Reading a nanobody interface on a DUF2185 protein

The target was a DUF2185 domain-containing protein from Silvimonas, possibly one domain of a longer chain. Its site combined strands bearing hydrophobic side chains, loops with accessible backbone, and a short helical stretch. All structures and outcomes here came from modelling, so experiments might show different effects on binding.

Target sequence: MASSENQNNEQLDAKYSAHCIVSNRVLKDGARVGFLYREAADRDDDSGWCITAGDESQDYMDDVTNVSYVTLSAVLKCDSTIMNLLDSEVGAEYVRVGSSALFVRA

Starting nanobody: QVQLVESGGGLVQAGGSLRLSCAASGNIDSLYLMGWYRQTPGSQRELVATIILRSETNAGNTNYVDSVKGRFTISGDNAKNTVYLQMSSLKPEDTAVYYCNLLLIDRGYMRVSEYWGQGTQVTVSS

The two are predicted to dock like this:
């Protein structure tokens, strides 16, 4: 039988199945999300979210190998503090302030 | 680049008041927010308050940490790129170095630039 953890992961994957653009600083390197915003999506599988640590250099972000296109659930497994922000409408923009889970809607 | 200059710190008796100021200069023509942090020796800087100074929809919005709500007021003058922290009902535990912070949002590079002031000491005696 599936454990509570497996059932929670299956529910997370189902609810947050749309994709986003995410910096590999967040996805691969253990950085917390520091900046995210939602644009209009061109594809059915795209949530429109763009998610970064916020402190990436210009050169880092200009290199497409430093960015991934993954499900929102994959990002939430890296940093769950953004979960309540992801229901925000297109045009939303958030910046983490301080060392806590506080985001300011810019 | 951007420079931040704090002023207004000093020594004050418990129950007293101080007003901190932080003026930003340089290239800040994008969306930005400012804030105050504080730090005691041996601890990490902690957030005190933030205010959005330039935004199409959210200018003037503030946030406070719970320990200062009702006692501290953050305000801004976006024409002068200046933020103020009015501190009232001061307690000895408010003693810290207070740092001004500015976050510039650069959507073109999907990033945020962060700037800090040099800090100003606030000492609250009992």
């Amino acid at each position: 039988m599936a454990s509570s953890e497996n059932q929670n992961n299956e529910q997370l994957d189902a609810k947050y199945s749309a994709h986003c653009i995410v910096s590999n600083r967040v996805l691969k390197d253990g950085a917390r999300v520091g900046f995210l915003y939602r644009e209009a999506a061109d594809r059915d599988d795209d949530s429109g979210w763009c998610i970064t640590a916020g402190d990436e250099s210009q050169d880092y972000m200009d290199d497409v190998t430093n960015v991934s296109y993954v499900t929102l659930s994959a990002v939430l497994k890296c940093d769950s503090t953004i979960m309540n922000l992801l229901d925000s409408e297109v045009g939303a923009e958030y910046v983490r302030v301080g060392s806590s889970a506080l985001f300011v809607r810019a | 680049q951007v420079q931040l200059v704090e002023s207004g710190g000093g020594l004050v008796q418990a129950g007293g008041s101080l007003r901190l100021s932080c003026a930003a200069s340089g290239n800040i023509d994008s969306l930005y927010l400012m804030g105050w942090y504080r730090q005691t020796p041996g601890s990490q800087r902690e957030l005190v308050a933030t205010i959005i100074l330039r935004s199409e929809t959210n200018a003037g919005n503030t946030n406070y940490v719970d320990s200062v709500k009702g006692r501290f007021t953050i305000s801004g003058d976006n024409a002068k790129n200046t933020v103020y922290l009015q501190m009232s009902s001061l307690k000895p535990e408010d003693t810290a170095v207070y740092y001004c912070n500015l976050l510039l949002i650069d959507r073109g590079y999907m990033r945020v630039s962060e700037y800090w002031g040099q800090g100003t000491q606030v000492t609250v005696s009992s």

Numbering ran sequentially along each chain rather than by an antibody convention. A script chose the edits, all in the binder, and each round was built on and compared with the current lead, initially the starting nanobody.

Round 1 made Asn58→Tyr in CDR2, where the asparagine lay against target Ala106 and hydrogen-bonded to its backbone. The edit was predicted to destabilize the complex, and no reliable binding mode emerged. A long aromatic side chain probably could not reproduce the amide's short-range bond.

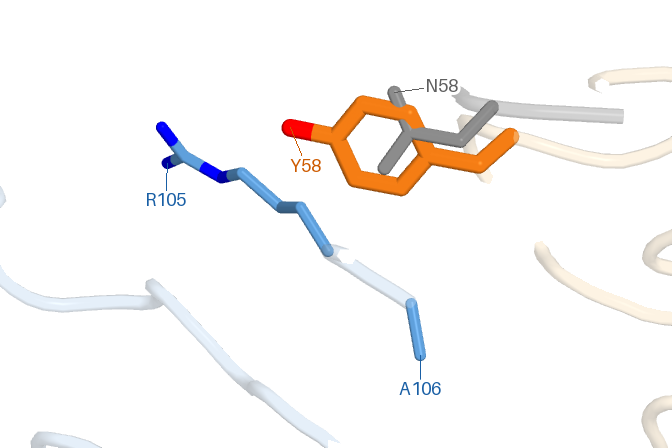
Asn58→Tyr beside target Arg105 and Ala106, with the old side chain gray, the new one orange and target residues blue. Only one of the repeated predictions is pictured each time, with dashes for its possible hydrogen bonds; some don't hold up in repeat predictions, and the text doesn't count them.

Round 2 combined Leu103→Ser, Arg107→Phe and Tyr109→Phe in CDR3. The leucine grazed target Val95, Arg96 and Val97, the arginine formed a salt bridge with target Glu93, and the tyrosine hydrogen-bonded to target Gln58. Predicted affinity fell, leaving the placement uncertain. The phenylalanines lacked the charge and hydroxyl for those polar interactions, but blame could not be assigned to one edit.

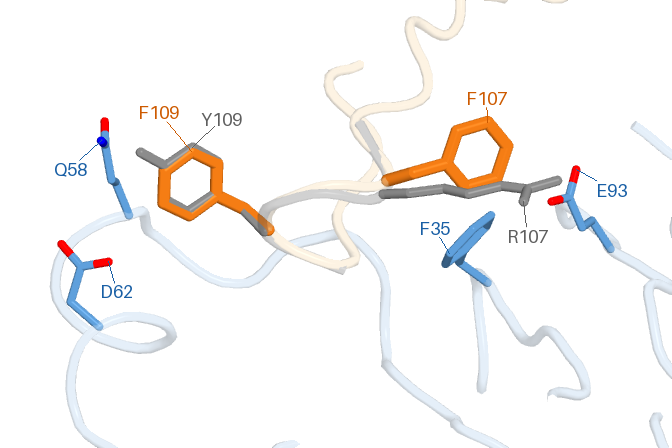
Arg107→Phe and Tyr109→Phe with target Phe35, Gln58, Asp62 and Glu93.

Round 3 tried Leu103→Pro, again replacing the light contact with target residues 95 to 97. The result was a predicted loss, without a dependable structure. Proline removes a backbone NH and restricts the chain, which may have disturbed the base of CDR3.

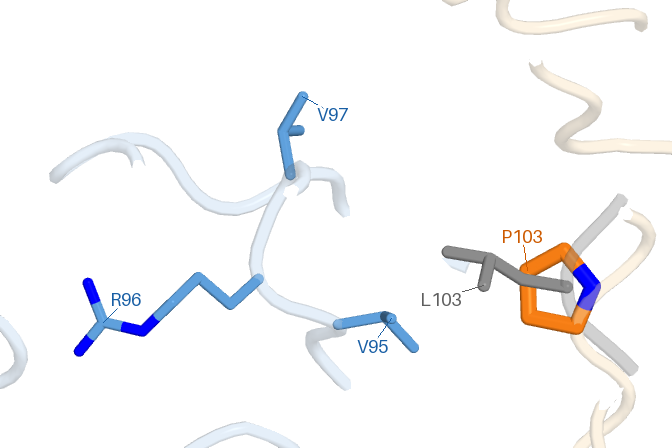
Leu103→Pro near target Val95, Arg96 and Val97.

Round 4 applied Leu103→Ser alone to the same lightly touching residue. It underperformed in silico and could not be placed with confidence. Since serine imposes none of proline's constraints, the shared problem was plausibly the missing hydrophobic bulk, which may have supported the loop.

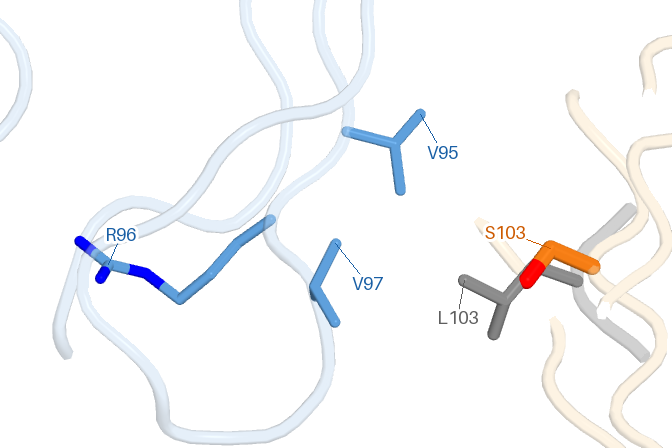
Leu103→Ser near target Val95, Arg96 and Val97.

Round 5 changed CDR2 with Glu56→Gly, Thr57→Ser and Asn58→Gly. Only the asparagine had a steady target contact, at Ala106. The set was computed to be unfavorable, and its docking was unresolved. Removing the amide could have mattered, as could the flexibility of two new glycines.

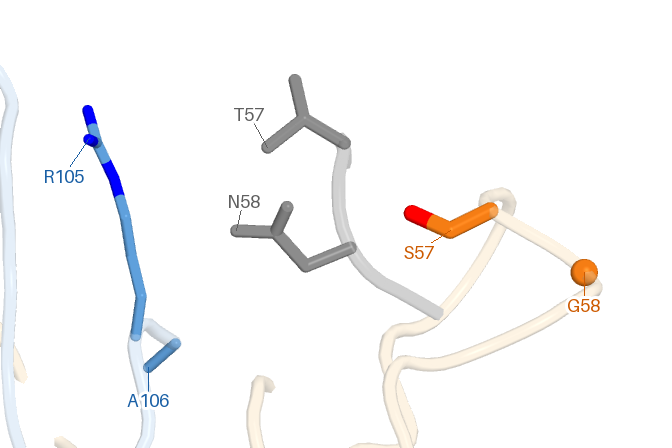
Asn58→Gly and Thr57→Ser, overlaid on the current lead's pose, with target Arg105 and Ala106.

Round 6 introduced Val112→Ile in CDR3. The valine rested on target Phe35 and Val95 and made a backbone-to-backbone hydrogen bond with target Gly54. Predicted affinity dropped, and no trustworthy pose was found. Isoleucine adds just one carbon, suggesting that there was little spare room here.

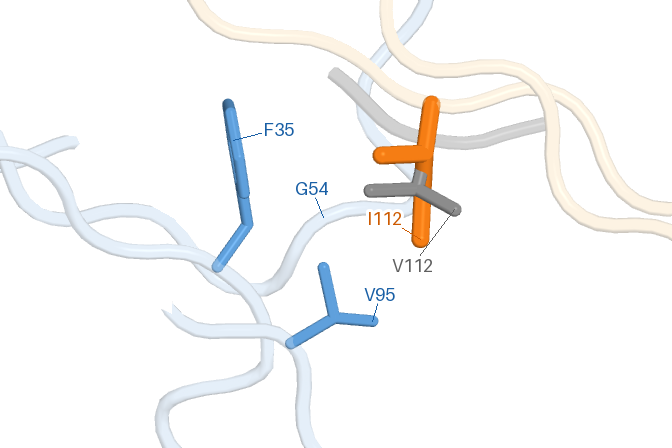
Val112→Ile among target Phe35, Gly54 and Val95.

Round 7 made Arg111→Lys at the neighboring CDR3 residue, which hydrogen-bonded to the backbone of target Glu56. This was predicted to destabilize the complex, whose arrangement became unclear. Lysine kept the positive charge, so arginine's reach or bonding geometry seemed to matter in this version of the loop.

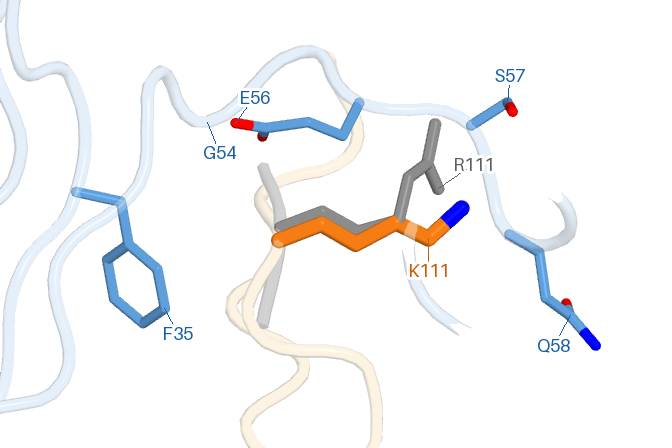
Arg111→Lys with target Phe35, Gly54, Glu56, Ser57 and Gln58.

In round 8, Ile105→Glu replaced a CDR3 side chain that sat on target Phe35 and Val95. A predicted loss followed, with no settled orientation. A carboxylate on this hydrophobic patch would be costly to strip of water and might also be repelled by target Glu93.

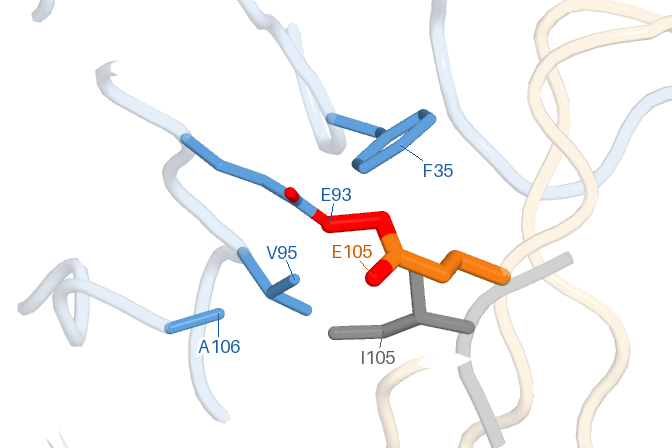
Ile105→Glu with target Phe35, Glu93, Val95 and Ala106.

Round 9 grouped Leu103→Asn, Tyr109→Phe and Arg111→His. The original residues respectively brushed target residues 95 to 97, bonded to target Gln58 and bonded to the target Glu56 backbone. The variant underperformed in silico and gave no credible complex. Less hydrophobic support or the removal of either bonding group could have been responsible.

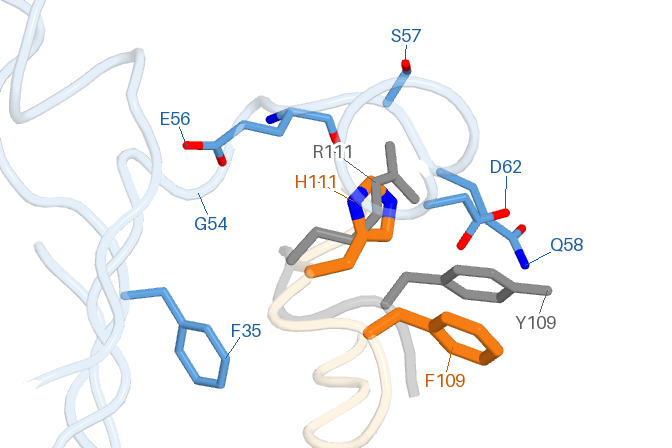
Arg111→His and Tyr109→Phe with target Phe35, Glu56, Gln58 and Asp62.

Round 10 brought together Leu31→Phe in CDR1 with Ser55→His and Asn58→Arg in CDR2. All three original residues met target Ala106, the serine only faintly. The combination was computed to be unfavorable, and its position on the target was uncertain. Three larger side chains may have crowded that alanine, though their effects were inseparable.

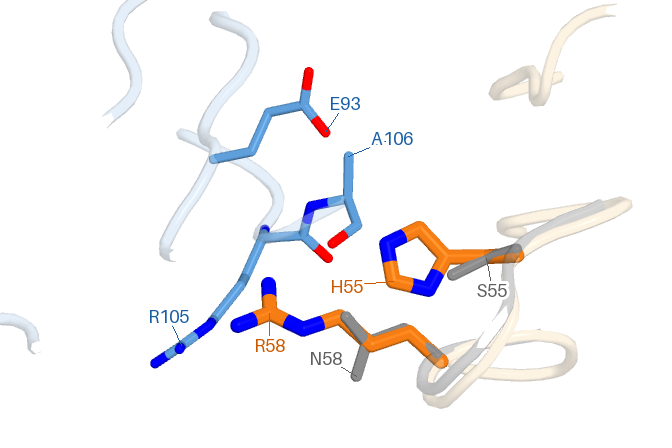
Asn58→Arg and Ser55→His, overlaid on the current lead's pose, with target Glu93, Arg105 and Ala106.

Round 11 tested Leu33→Gly in CDR1, where the leucine only just reached target Val95 and Val97. Predicted affinity fell, with no reliable pose to inspect. Deleting the side chain probably left a gap beside the valines and loosened the loop.

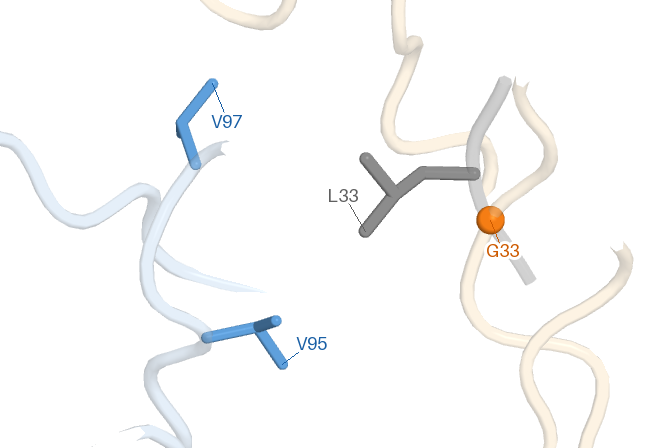
Leu33→Gly near target Val95 and Val97.

Round 12 tried Leu33→Ile at that same marginal contact. The edit was predicted to stabilize the complex, and the variant became the current lead. Ile33 packed against target Val95 and Val104, while binder Ile105 gained contact with target Glu93. Isoleucine has leucine's size but branches nearer the backbone, which apparently fitted this hydrophobic surface better.

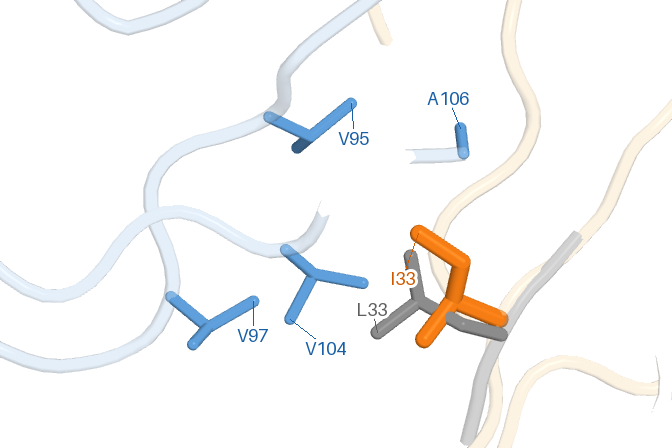
Leu33→Ile with target Val95, Val97, Val104 and Ala106.

Round 13 made Met110→Ser in CDR3. The methionine nestled against target Tyr37, Cys50, Thr52 and Met61, and its backbone hydrogen-bonded to Thr52. The outcome was a predicted loss, with the binding mode undetermined. Serine could not fill the same space, and presumably nothing in this design compensated.

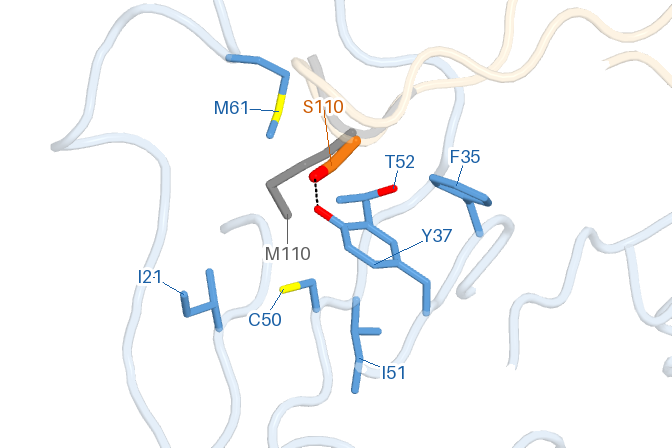
Met110→Ser with target Tyr37, Cys50, Thr52 and Met61.

Round 14 introduced Arg111→Ile. In the current lead, the arginine bonded to the target Glu56 backbone and lay along target Glu56, Ser57 and Gln58. Predicted affinity fell sharply, and the nanobody had no convincing placement. Isoleucine has no side-chain hydrogen-bond donor, so this loop probably lost an anchor.

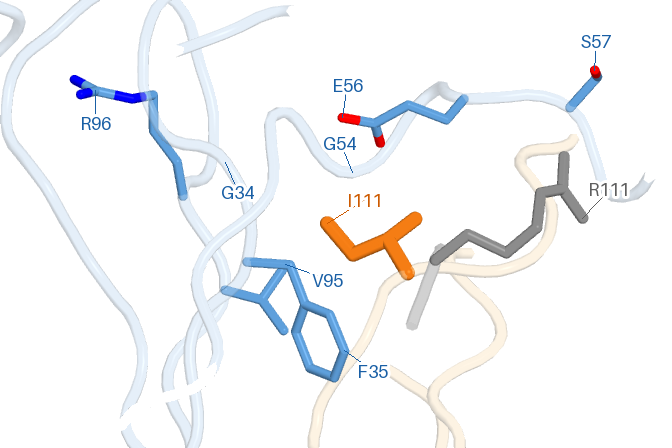
Arg111→Ile, overlaid on the current lead's pose, with target Phe35, Gly54, Glu56 and Ser57.

Round 15 combined Met110→Ser, Arg111→Ile and Glu114→Asp. The methionine and arginine held the contacts just described, while the CDR3 glutamate had no consistent target partner. This gave a large predicted loss and no dependable geometry. Giving up hydrophobic packing and a neighboring polar anchor was a likely cause, although the aspartate's part was unknown.

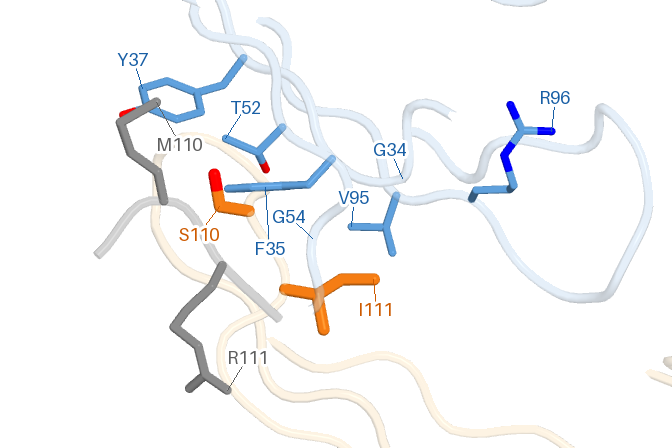
Met110→Ser and Arg111→Ile, overlaid on the current lead's pose, with target Phe35, Tyr37, Thr52 and Gly54.

Round 16 applied Val112→Arg to the residue seated on target Phe35 and Val95 and backbone-bonded to target Gly54. It was computed to be strongly unfavorable, and no clear pose resulted. As with isoleucine, the side chain was probably too large, and this one also brought charge to a hydrophobic contact.

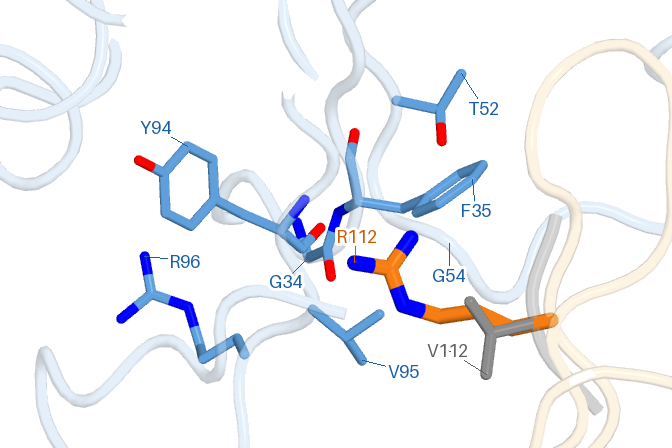
Val112→Arg, overlaid on the current lead's pose, with target Phe35, Gly54 and Val95.

Round 17 made Leu31→Thr in CDR1, where the leucine by now only skimmed target Glu93. The variant outperformed the current lead in silico by a wide margin and replaced it. Thr31 lightly touched target Glu93 and Ala106, and binder Met110 added contact with target Ile21. A smaller, more polar residue may have suited this edge, but the contacts did not explain so large a change.

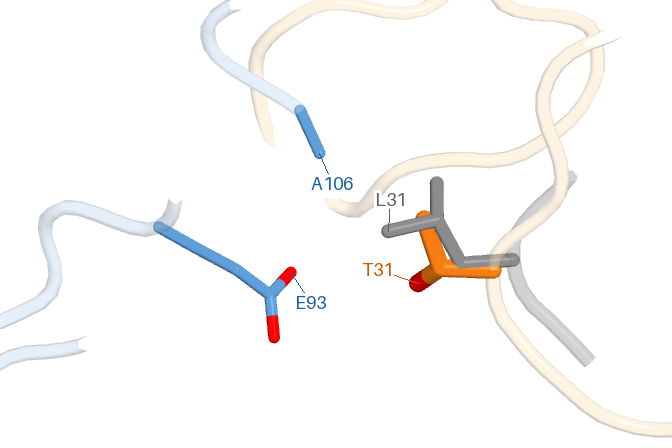
Leu31→Thr near target Glu93 and Ala106.

Round 18 joined Met110→Ser, Arg111→Ile and Ser113→Tyr in CDR3. The methionine packed against target Ile21, Tyr37, Cys50, Thr52 and Met61, the arginine lay along target residues 56 to 58 with its bond to Glu56, and Ser113 had no steady contact. The result was a predicted gain, and all three edits were carried forward. Ser110 touched target Phe35 and kept the backbone bond to Thr52, Ile111 rested on target Glu56 and Gln58, and Tyr113 hydrogen-bonded to that glutamine. Binder Arg107 gained a hydrogen bond to target Tyr37 and lost a salt bridge with target Glu39.

The edits at 110 and 111 had been predicted losses both separately and together in round 15. Tyr113 may have supplied a replacement anchor, but this design also differed from that one in having Thr31 and keeping Glu114, so no single edit could take the credit.

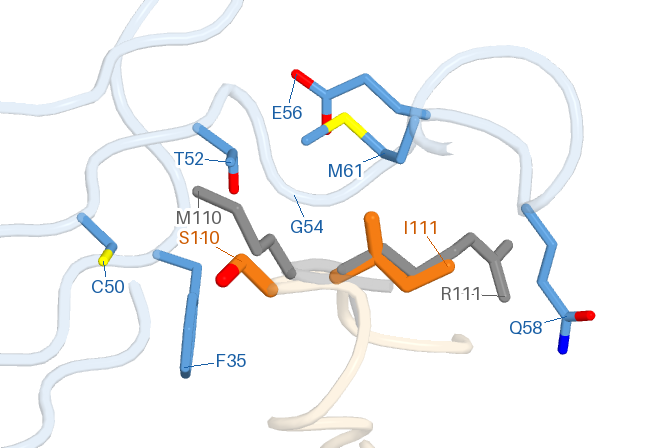
Met110→Ser and Arg111→Ile with target Phe35, Thr52, Glu56, Gln58 and Met61.

The best design overall carried Leu31→Thr, Leu33→Ile, Met110→Ser, Arg111→Ile and Ser113→Tyr. It far outperformed the starting nanobody in silico, and its interface was modelled with confidence.

Final nanobody: QVQLVESGGGLVQAGGSLRLSCAASGNIDSTYIMGWYRQTPGSQRELVATIILRSETNAGNTNYVDSVKGRFTISGDNAKNTVYLQMSSLKPEDTAVYYCNLLLIDRGYSIVYEYWGQGTQVTVSS

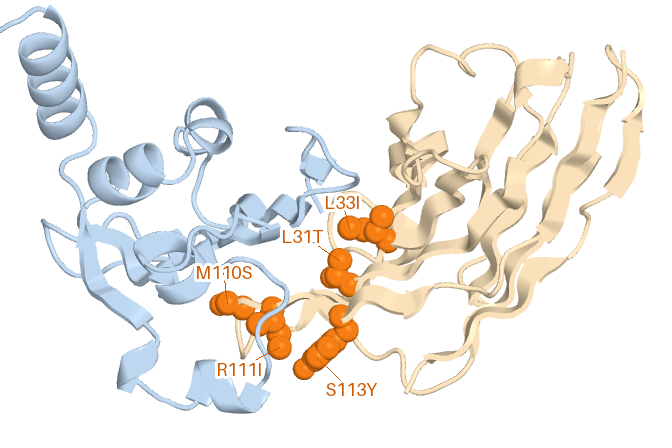
The whole final complex, with the target pale blue, the binder pale orange and side chains that differ from the start as orange spheres.

For this target, the predictions favored compact hydrophobic side chains over its strands: binder Ile105 and Val112 on target Phe35 and Val95, and Ile33 on Val95. Binder Thr50 and Ile52, never varied, extended the cover to target Val97, Val104 and Ala106. Leucine was preferred at binder position 103 despite its slight contact, and the smaller, polar threonine at 31.

Around that core, the modelled interface used hydrogen bonds to the target backbone, from binder Asn58 to Ala106, framework Tyr37 to Gly98 and Val112 to Gly54. Binder Ser110 bonded through its own backbone to target Thr52, Arg107 supplied a positive charge for target Glu93, and Tyr109 and Tyr113 flanked target Gln58.

The predictions argued against charge at binder positions 105 and 112, extra bulk at 112, glycine at 33, and replacing Asn58 or Leu103 with the residues tried. They favored Ser110 and Ile111 only in the design that also held Thr31 and Tyr113, so that stretch of CDR3 was best judged as a unit.